Minibinder mutations against a Pedobacter antarcticus N-acyltransferase

The target was a predicted GNAT-family N-acyltransferase from Pedobacter antarcticus.

Target sequence: MEILQVNKARTKEELETVFAIRNQIFAGEQGSPAAMESSDDNDAVHYIALMDNNPCGACRWRKTEDGYKLEQFAVLPEFRNKRVGQALLAAALADIPQNSELIYLNAQADAVGLYARFGFAIEGDLFEEDGIQQYRMVKV

Starting binder: QEFEDLDDREFIALIAFAFVFREILNGEIDEEEGRQRLRSAFRKLGADSFIENFEELFAEFMREAQ

The predicted pose of the binder on its target:
Amino acid sequence: MEILQVNKARTKEELETVFAIRNQIFAGEQGSPAAMESSDDNDAVHYIALMDNNPCGACRWRKTEDGYKLEQFAVLPEFRNKRVGQALLAAALADIPQNSELIYLNAQADAVGLYARFGFAIEGDLFEEDGIQQYRMVKV
Amino acid sequence: QEFEDLDDREFIALIAFAFVFREILNGEIDEEEGRQRLRSAFRKLGADSFIENFEELFAEFMREAQ
């Protein structure tokens, strides 16, 4: 049985691993420039998923004007369909400050089903950001 | 359909539990804050049914960790 865990990424090495996973998925696989390290990363809390101590996924959240934005979910192809995305979401939701602030994300159309299973609902119409069509989804 | 949802909820509840417990052991949060975060997480993840049971499990884990 494989052991899946999620940690908050804190050290330089952990963060470099997060950025490498993100870069492979968004820049390499999807052609998205939004995956590149930016100043928003300094204001974010990052998570790394490990399967049998092998890094396999990452995500982050940051405080925005609207509340807490979950973003940059990335799972390496070899580790897909093993609940890594669910585990990242579970850890992030457990770590976000307990208050009445909104929790939200922007989902590509093929990821809407995943977030809907965990109580996120579409808010508003399809939009485009950085060339990617998405729906805003809010935790209800 | 609901039975399958409960399986997913058990999984994510265990992940959330393990994450918070590790943060306590690392000294990043204290035990009381950990309990509050788990209650909130179980609500956010649709795992409310685990809230009462996790208190007993949490106390047991804290005793074993000494």

All structures and binding effects described here were predicted by computation, and none was measured.

Mutant 1. F3M and K44R were made in the starting binder. Phe3 had no steady target contact, while Lys44, in helix 2, lay against target Ile103 and made a backbone hydrogen bond to Lys139. Relative to the start, the pair made the predicted interaction stronger, and this mutant became the current lead. Arg44 kept those contacts, added hydrogen bonds to the backbone of target Leu93, Ile96 and Pro97, and rested against Leu93 and Ile96. Met3 stayed off the interface, so the likelier cause was arginine's guanidinium group, which can reach several carbonyls at once, although K44R was not tested alone.

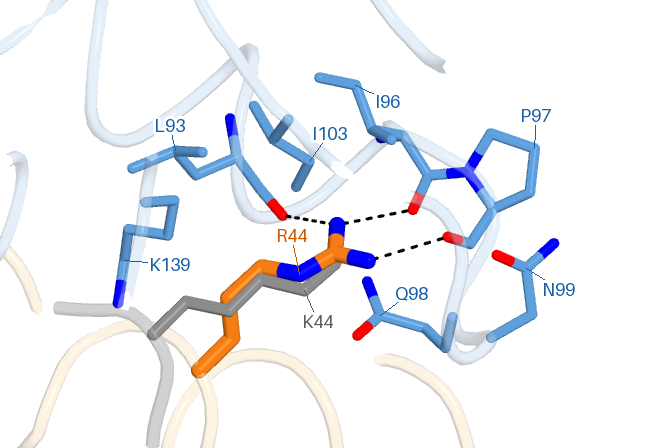
K44R near target Leu93, Ile96, Pro97, Ile103 and Lys139, with the old side chain gray, the new one orange and target residues blue. Only one of the repeated predictions is pictured each time, with dashes for its possible hydrogen bonds; some don't hold up in repeat predictions, and the text doesn't count them.

Mutant 2. F11H and R44L changed Phe11, which lay in helix 1 against target Leu4, Arg83, Gln86 and Ala87, and Arg44, which bonded to the target backbone. Benchmarked against the current lead, the mutant ranked far lower for predicted binding and was dropped. The binder shifted on the target, His11 made no steady contact, and Leu44 touched only Lys139. Leucine's side chain cannot hydrogen-bond and histidine is smaller and more polar than phenylalanine, so either mutation could have contributed.

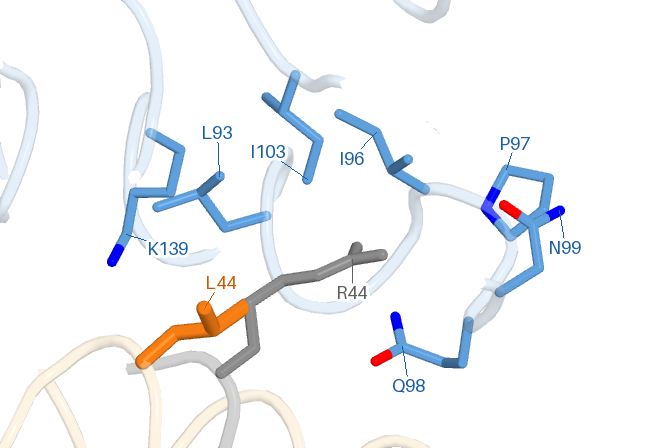
R44L near target Leu93, Ile96, Pro97, Ile103 and Lys139.

Mutant 3. E4W and A41V replaced Glu4, which grazed target Arg83, and Ala41, which sat in helix 2 against target Ala94. The modelled interaction lost strength against the current lead, and neither was kept. Trp4 found no steady partner. Val41 reached target Leu93 as well as Ala94, but binder Arg44 lost its packing against Ile96. The branched valine may have crowded a close fit.

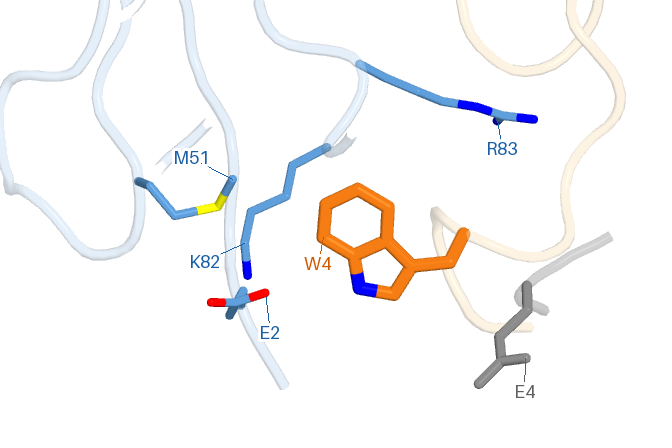
E4W near target Glu2, Met51, Lys82 and Arg83.

Mutant 4. D8E and I12N both fell in helix 1, where Asp8 formed salt bridges with target Arg83 and Arg117, and Ile12 touched Ala90 and Phe118. With these in place, predicted binding was stronger than for the current lead, and both were carried forward. Glu8 gave up the Arg83 bridge but kept the one to Arg117, lay along that residue and made a backbone hydrogen bond to Gln86. Asn12 retained isoleucine's contacts and also hydrogen-bonded to Gln86. Polar groups apparently suited this edge of the nonpolar patch, though the two mutations could not be separated.

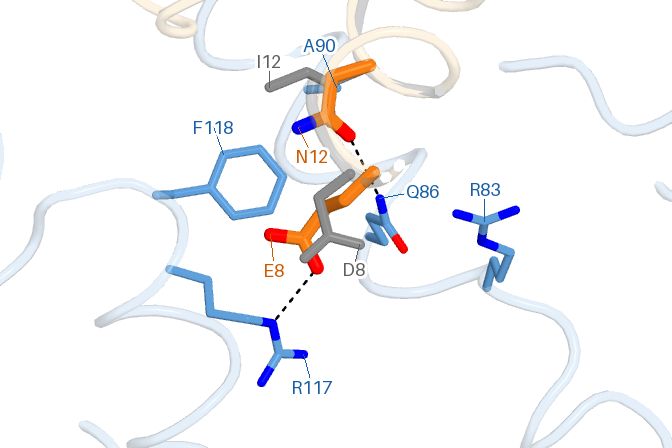
D8E and I12N near target Arg83, Gln86, Ala90, Arg117 and Phe118.

Mutant 5. L6V, F11L and F19M were combined in helix 1. Leu6 had no steady contact, Phe11 covered target Arg83, Gln86 and Ala87, and Phe19 nestled among Asn7, Lys8, Tyr47, Ala91 and Asp95. With these installed, the design was predicted to be an inferior binder, and the current lead stayed. Val6 remained off the interface and Leu11 held only Arg83. Met19 touched target Val6, Tyr47 and Ala91 but lost the other partners. The aliphatic side chains probably covered less surface than the flat rings had.

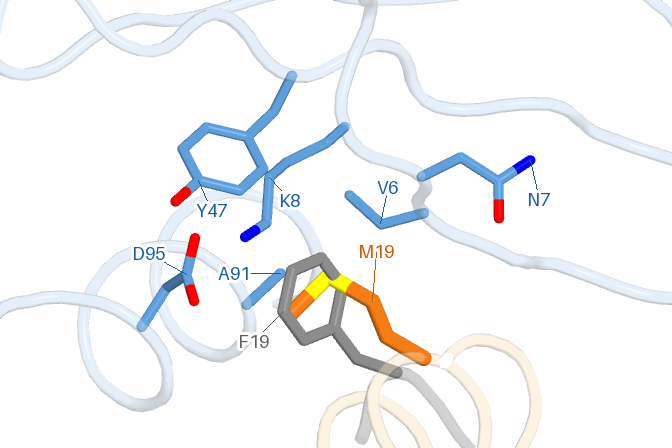
F19M near target Val6, Asn7, Lys8, Tyr47, Ala91 and Asp95.

Mutant 6. F11L was paired with E23L and L45D. Phe11 lay against target Arg83, Gln86 and Ala87, Glu23 formed salt bridges with Lys8 and Arg10, and Leu45, in helix 2, touched Ala90, Leu93 and Phe118. Relative to the current lead, the mutations made the predicted interaction much weaker and were discarded. The complex could not be modelled reliably, so no new contacts could be assigned. Placing a charge against a nonpolar patch while removing salt bridges and a ring was plausibly too costly.

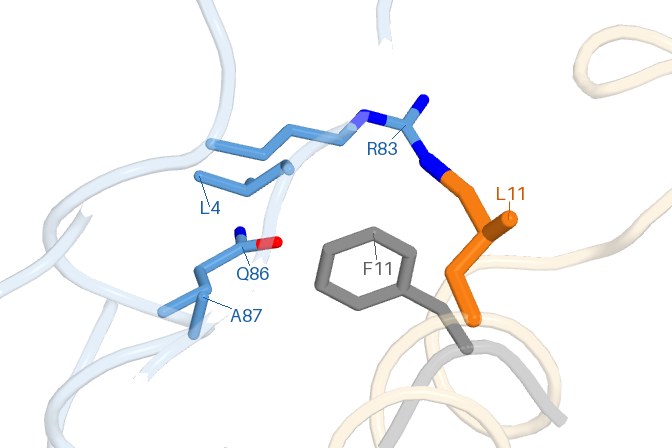
F11L near target Leu4, Arg83, Gln86 and Ala87.

Mutant 7. D5A, L6M and R37E altered two residues without steady contacts and Arg37, which formed a salt bridge from helix 2 to target Asp95. Benchmarked against the current lead, the mutant ranked about equally for predicted binding and was not adopted. Ala5 and Met6 found no partners, and Glu37 put a like charge beside Asp95. The bridge may have been worth little, perhaps because Arg37 had also sat near the positive target Lys8.

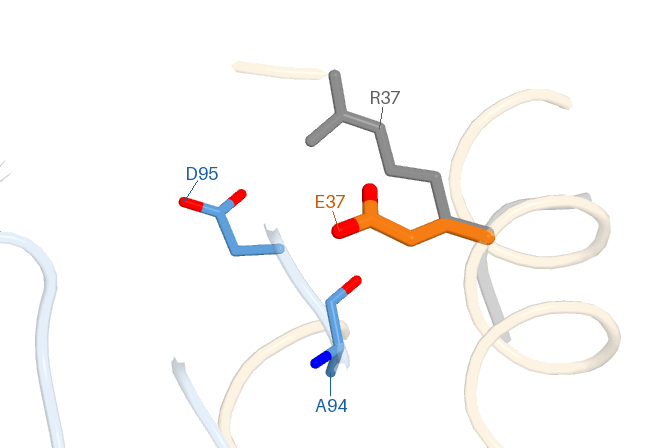
R37E near target Ala94 and Asp95.

Mutant 8. D7G and R44E replaced Asp7, which only brushed target Arg83, and Arg44, which bonded to the backbone of Leu93, Ile96 and Pro97 and to Gln98 and Lys139. The computed interaction lost strength against the current lead, which was retained. Gly7 still hardly met the target. Glu44 formed only a salt bridge with Lys139, and binder Leu45 lost contact with target Ala90 and Leu93. A carboxylate cannot donate hydrogen bonds to carbonyls, and the new bridge probably did not compensate.

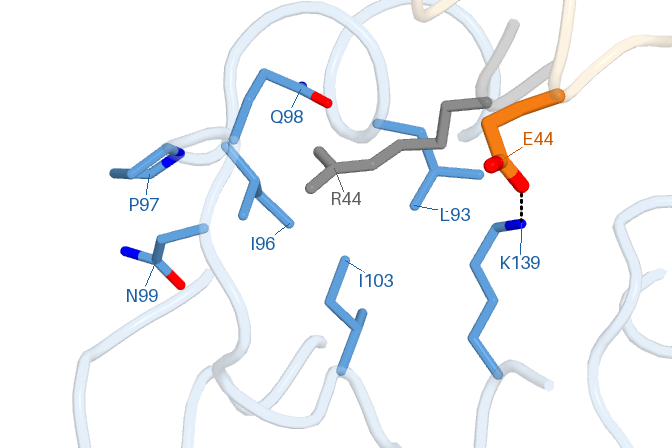
R44E near target Leu93, Ile96, Pro97, Gln98 and Lys139.

Mutant 9. Q1N and E28H changed Gln1, which had no steady contact, and Glu28, a loop residue that leaned on target Arg10 and formed a salt bridge with it. With these in place, predicted binding was about the same as for the current lead, and neither was kept. Asn1 stayed free, while His28 lay against Arg10 and hydrogen-bonded to it. A neutral polar partner seemed to serve as well as a charged one.

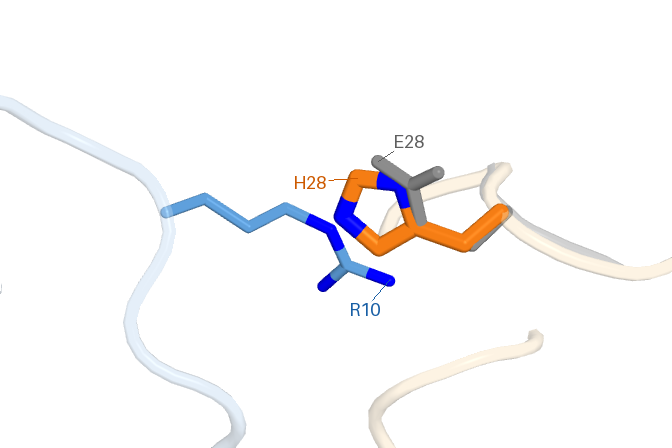
E28H beside target Arg10.

Mutant 10. F11Y and F19L altered Phe11, over target Arg83, Gln86 and Ala87, and Phe19, among Asn7, Lys8, Tyr47, Ala91 and Asp95. With both installed, the design was predicted to be a far inferior binder and was set aside. Tyr11 kept only Arg83, and Leu19 lost Lys8 and Tyr47. Tyrosine's hydroxyl may have fitted poorly, and leucine was probably too small to span its site.

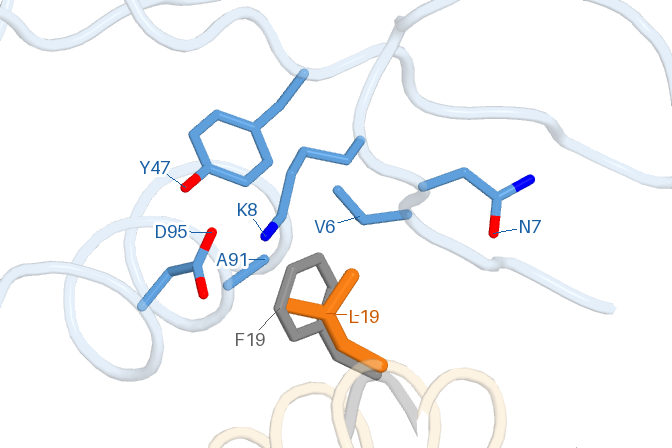
F19L near target Asn7, Lys8, Tyr47, Ala91 and Asp95.

Mutant 11. N12P, E28L and R44H replaced Asn12, bonded to target Gln86, Glu28, paired with Arg10, and Arg44, bonded to the backbone of Leu93, Ile96 and Pro97. Relative to the current lead, they made the predicted interaction much weaker, and none was kept. Pro12 touched only Phe118, Leu28 scarcely reached Arg10, and His44 contacted only Lys139. Histidine likely lacked arginine's reach, and proline may have distorted helix 1, since binder Phe11 and Ile15 also lost contacts.

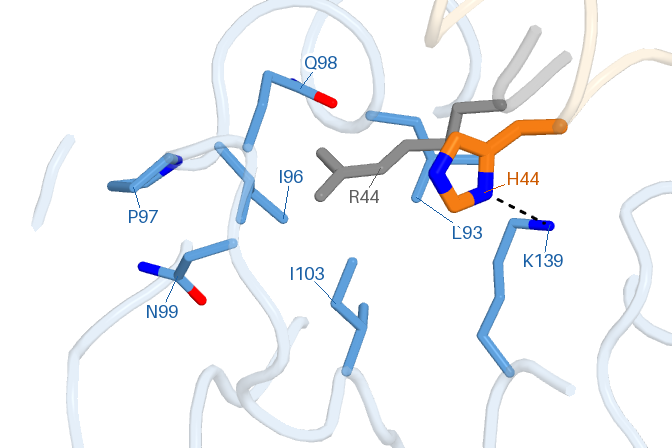
R44H near target Leu93, Ile96, Pro97, Gln98 and Lys139.

Mutant 12. E28H and S40N changed Glu28, the partner of target Arg10, and Ser40, which rested in helix 2 against target Gln98. Benchmarked against the current lead, the mutant ranked about level for predicted binding and did not replace it. His28 again hydrogen-bonded to Arg10, and Asn40 touched Gln98 as serine had. Keeping the same partners probably explained the tie.

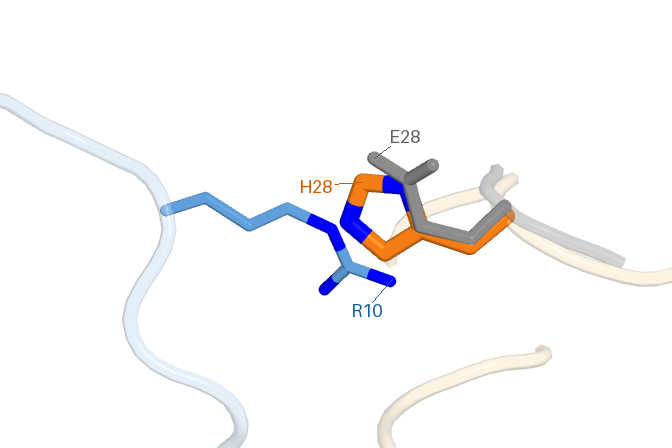
E28H next to target Arg10.

Mutant 13. S40N was combined with N53E and A65L. Ser40 touched target Gln98, while Asn53 and Ala65, in helix 3, had no steady contacts. The predicted interaction gained strength over the current lead, and all three were carried forward. Asn40 still lay against Gln98, and Glu53 and Leu65 stayed off the target, so the contacts did not explain the gain. S40N had brought no benefit in mutant 12, which hinted at an indirect effect of helix 3.

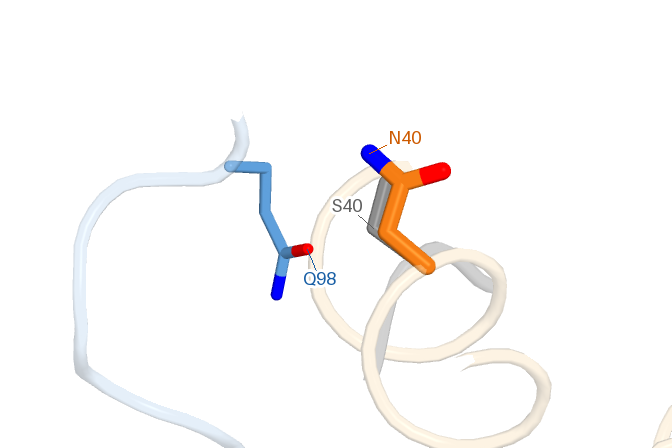
S40N beside target Gln98.

Mutant 14. A16S and A41L enlarged two alanines near target Ala94, which Ala16 skimmed from helix 1 and Ala41 pressed against from helix 2. With these in place, predicted binding was far weaker than for the current lead, and both were dropped. Ser16 hydrogen-bonded to the backbone of target Ala90, and Leu41 touched Leu93 and Ala94. However, binder Ile15 lost target Ala91, and binder Asp7 lost the salt bridge it made to Arg83 in the current lead. As with Val41, extra bulk may have disturbed the seating of the helices.

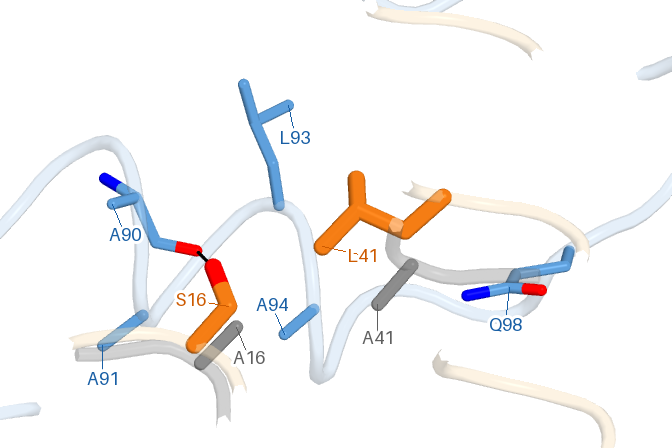
A41L and A16S near target Ala90, Ala91, Leu93, Ala94 and Gln98.

Mutant 15. F11L, E23Q and N40H replaced Phe11, over target Arg83, Gln86 and Ala87, Glu23, paired with Lys8 and Arg10, and Asn40, against Gln98. With these installed, the design was predicted to be an inferior binder, and the current lead stood. Leu11 again held only Arg83, while His40 kept Gln98. Gln23 hydrogen-bonded to target Asp95, relieving a like-charge pairing but forfeiting its salt bridges. The lost ring and lost charge were the likeliest causes.

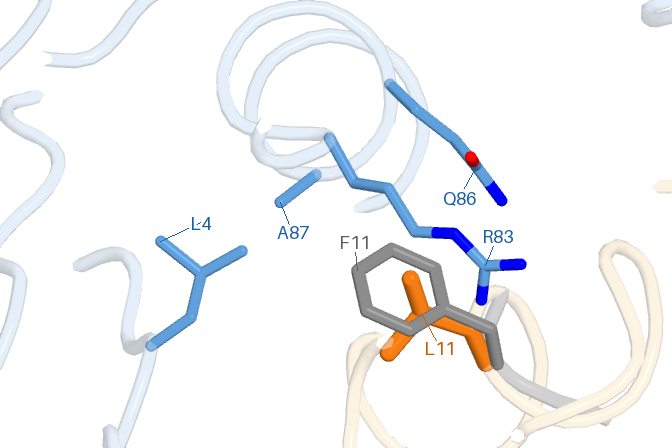
F11L beside target Leu4, Arg83, Gln86 and Ala87.

Mutant 16. D7E, A13G and E28H changed Asp7 and Glu28, which formed salt bridges with target Arg83 and Arg10 respectively, and Ala13, which had no steady contact. Relative to the current lead, they made the predicted interaction neither stronger nor weaker and were not kept. Glu7 preserved the Arg83 bridge, Gly13 stayed off the target, and His28 hydrogen-bonded to Arg10. Both arginines kept a partner, probably explaining the tie.

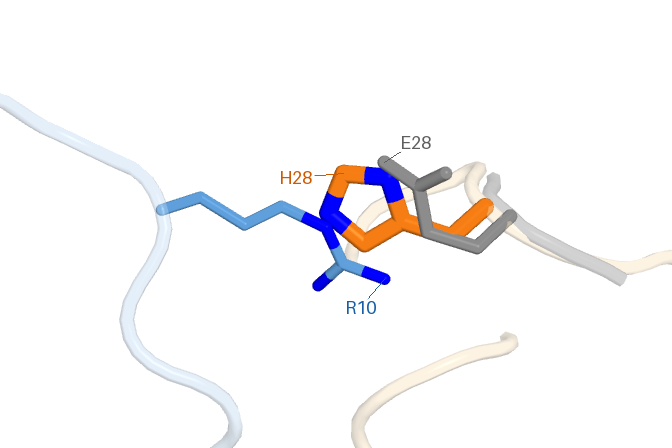
E28H near target Arg10.

The best design was mutant 13, carrying F3M, D8E, I12N, S40N, K44R, N53E and A65L. It was predicted to bind far better than the start, and its interface was modelled with confidence.

Final binder: QEMEDLDEREFNALIAFAFVFREILNGEIDEEEGRQRLRNAFRRLGADSFIEEFEELFAEFMRELQ

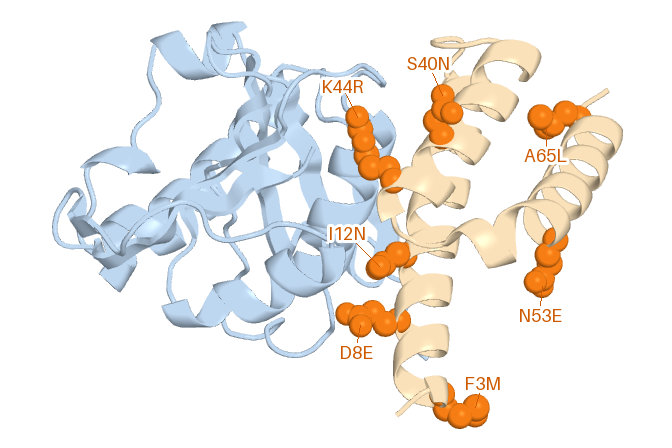
The final complex, with the target pale blue, the binder pale orange and side chains that differ from the start as orange spheres.

The predictions favored a binder that covered the target helix from Gln86 to Asp95 with nonpolar side chains: Phe11 over Gln86 and Ala87, Ile15 over Ala87, Ala90 and Ala91, Phe19 between Ala91 and Tyr47, and Leu45 against Ala90, Leu93 and Phe118. They also favored arginine at binder position 44, a long hydrogen-bond donor for the target backbone at Leu93, Ile96 and Pro97.

Around this core, the preferred design placed acidic residues at positions 7, 8 and 23, facing target Arg83, Arg117 and the Lys8/Arg10 pair. Asn12 bonded to target Gln86, and Arg22, never mutated, bonded to Gln5 and Asn7. Position 28 accepted glutamate or histidine, and positions 37 and 40 appeared tolerant.

The predictions argued against replacing Phe11, Phe19 or Arg44, enlarging Ala41, removing the charge at 23, or introducing proline at 12 or aspartate at 45. Each of these was tested only alongside other mutations, so the warnings were firmest for positions 11, 19, 41 and 44, where different substitutions repeatedly accompanied weaker predicted binding.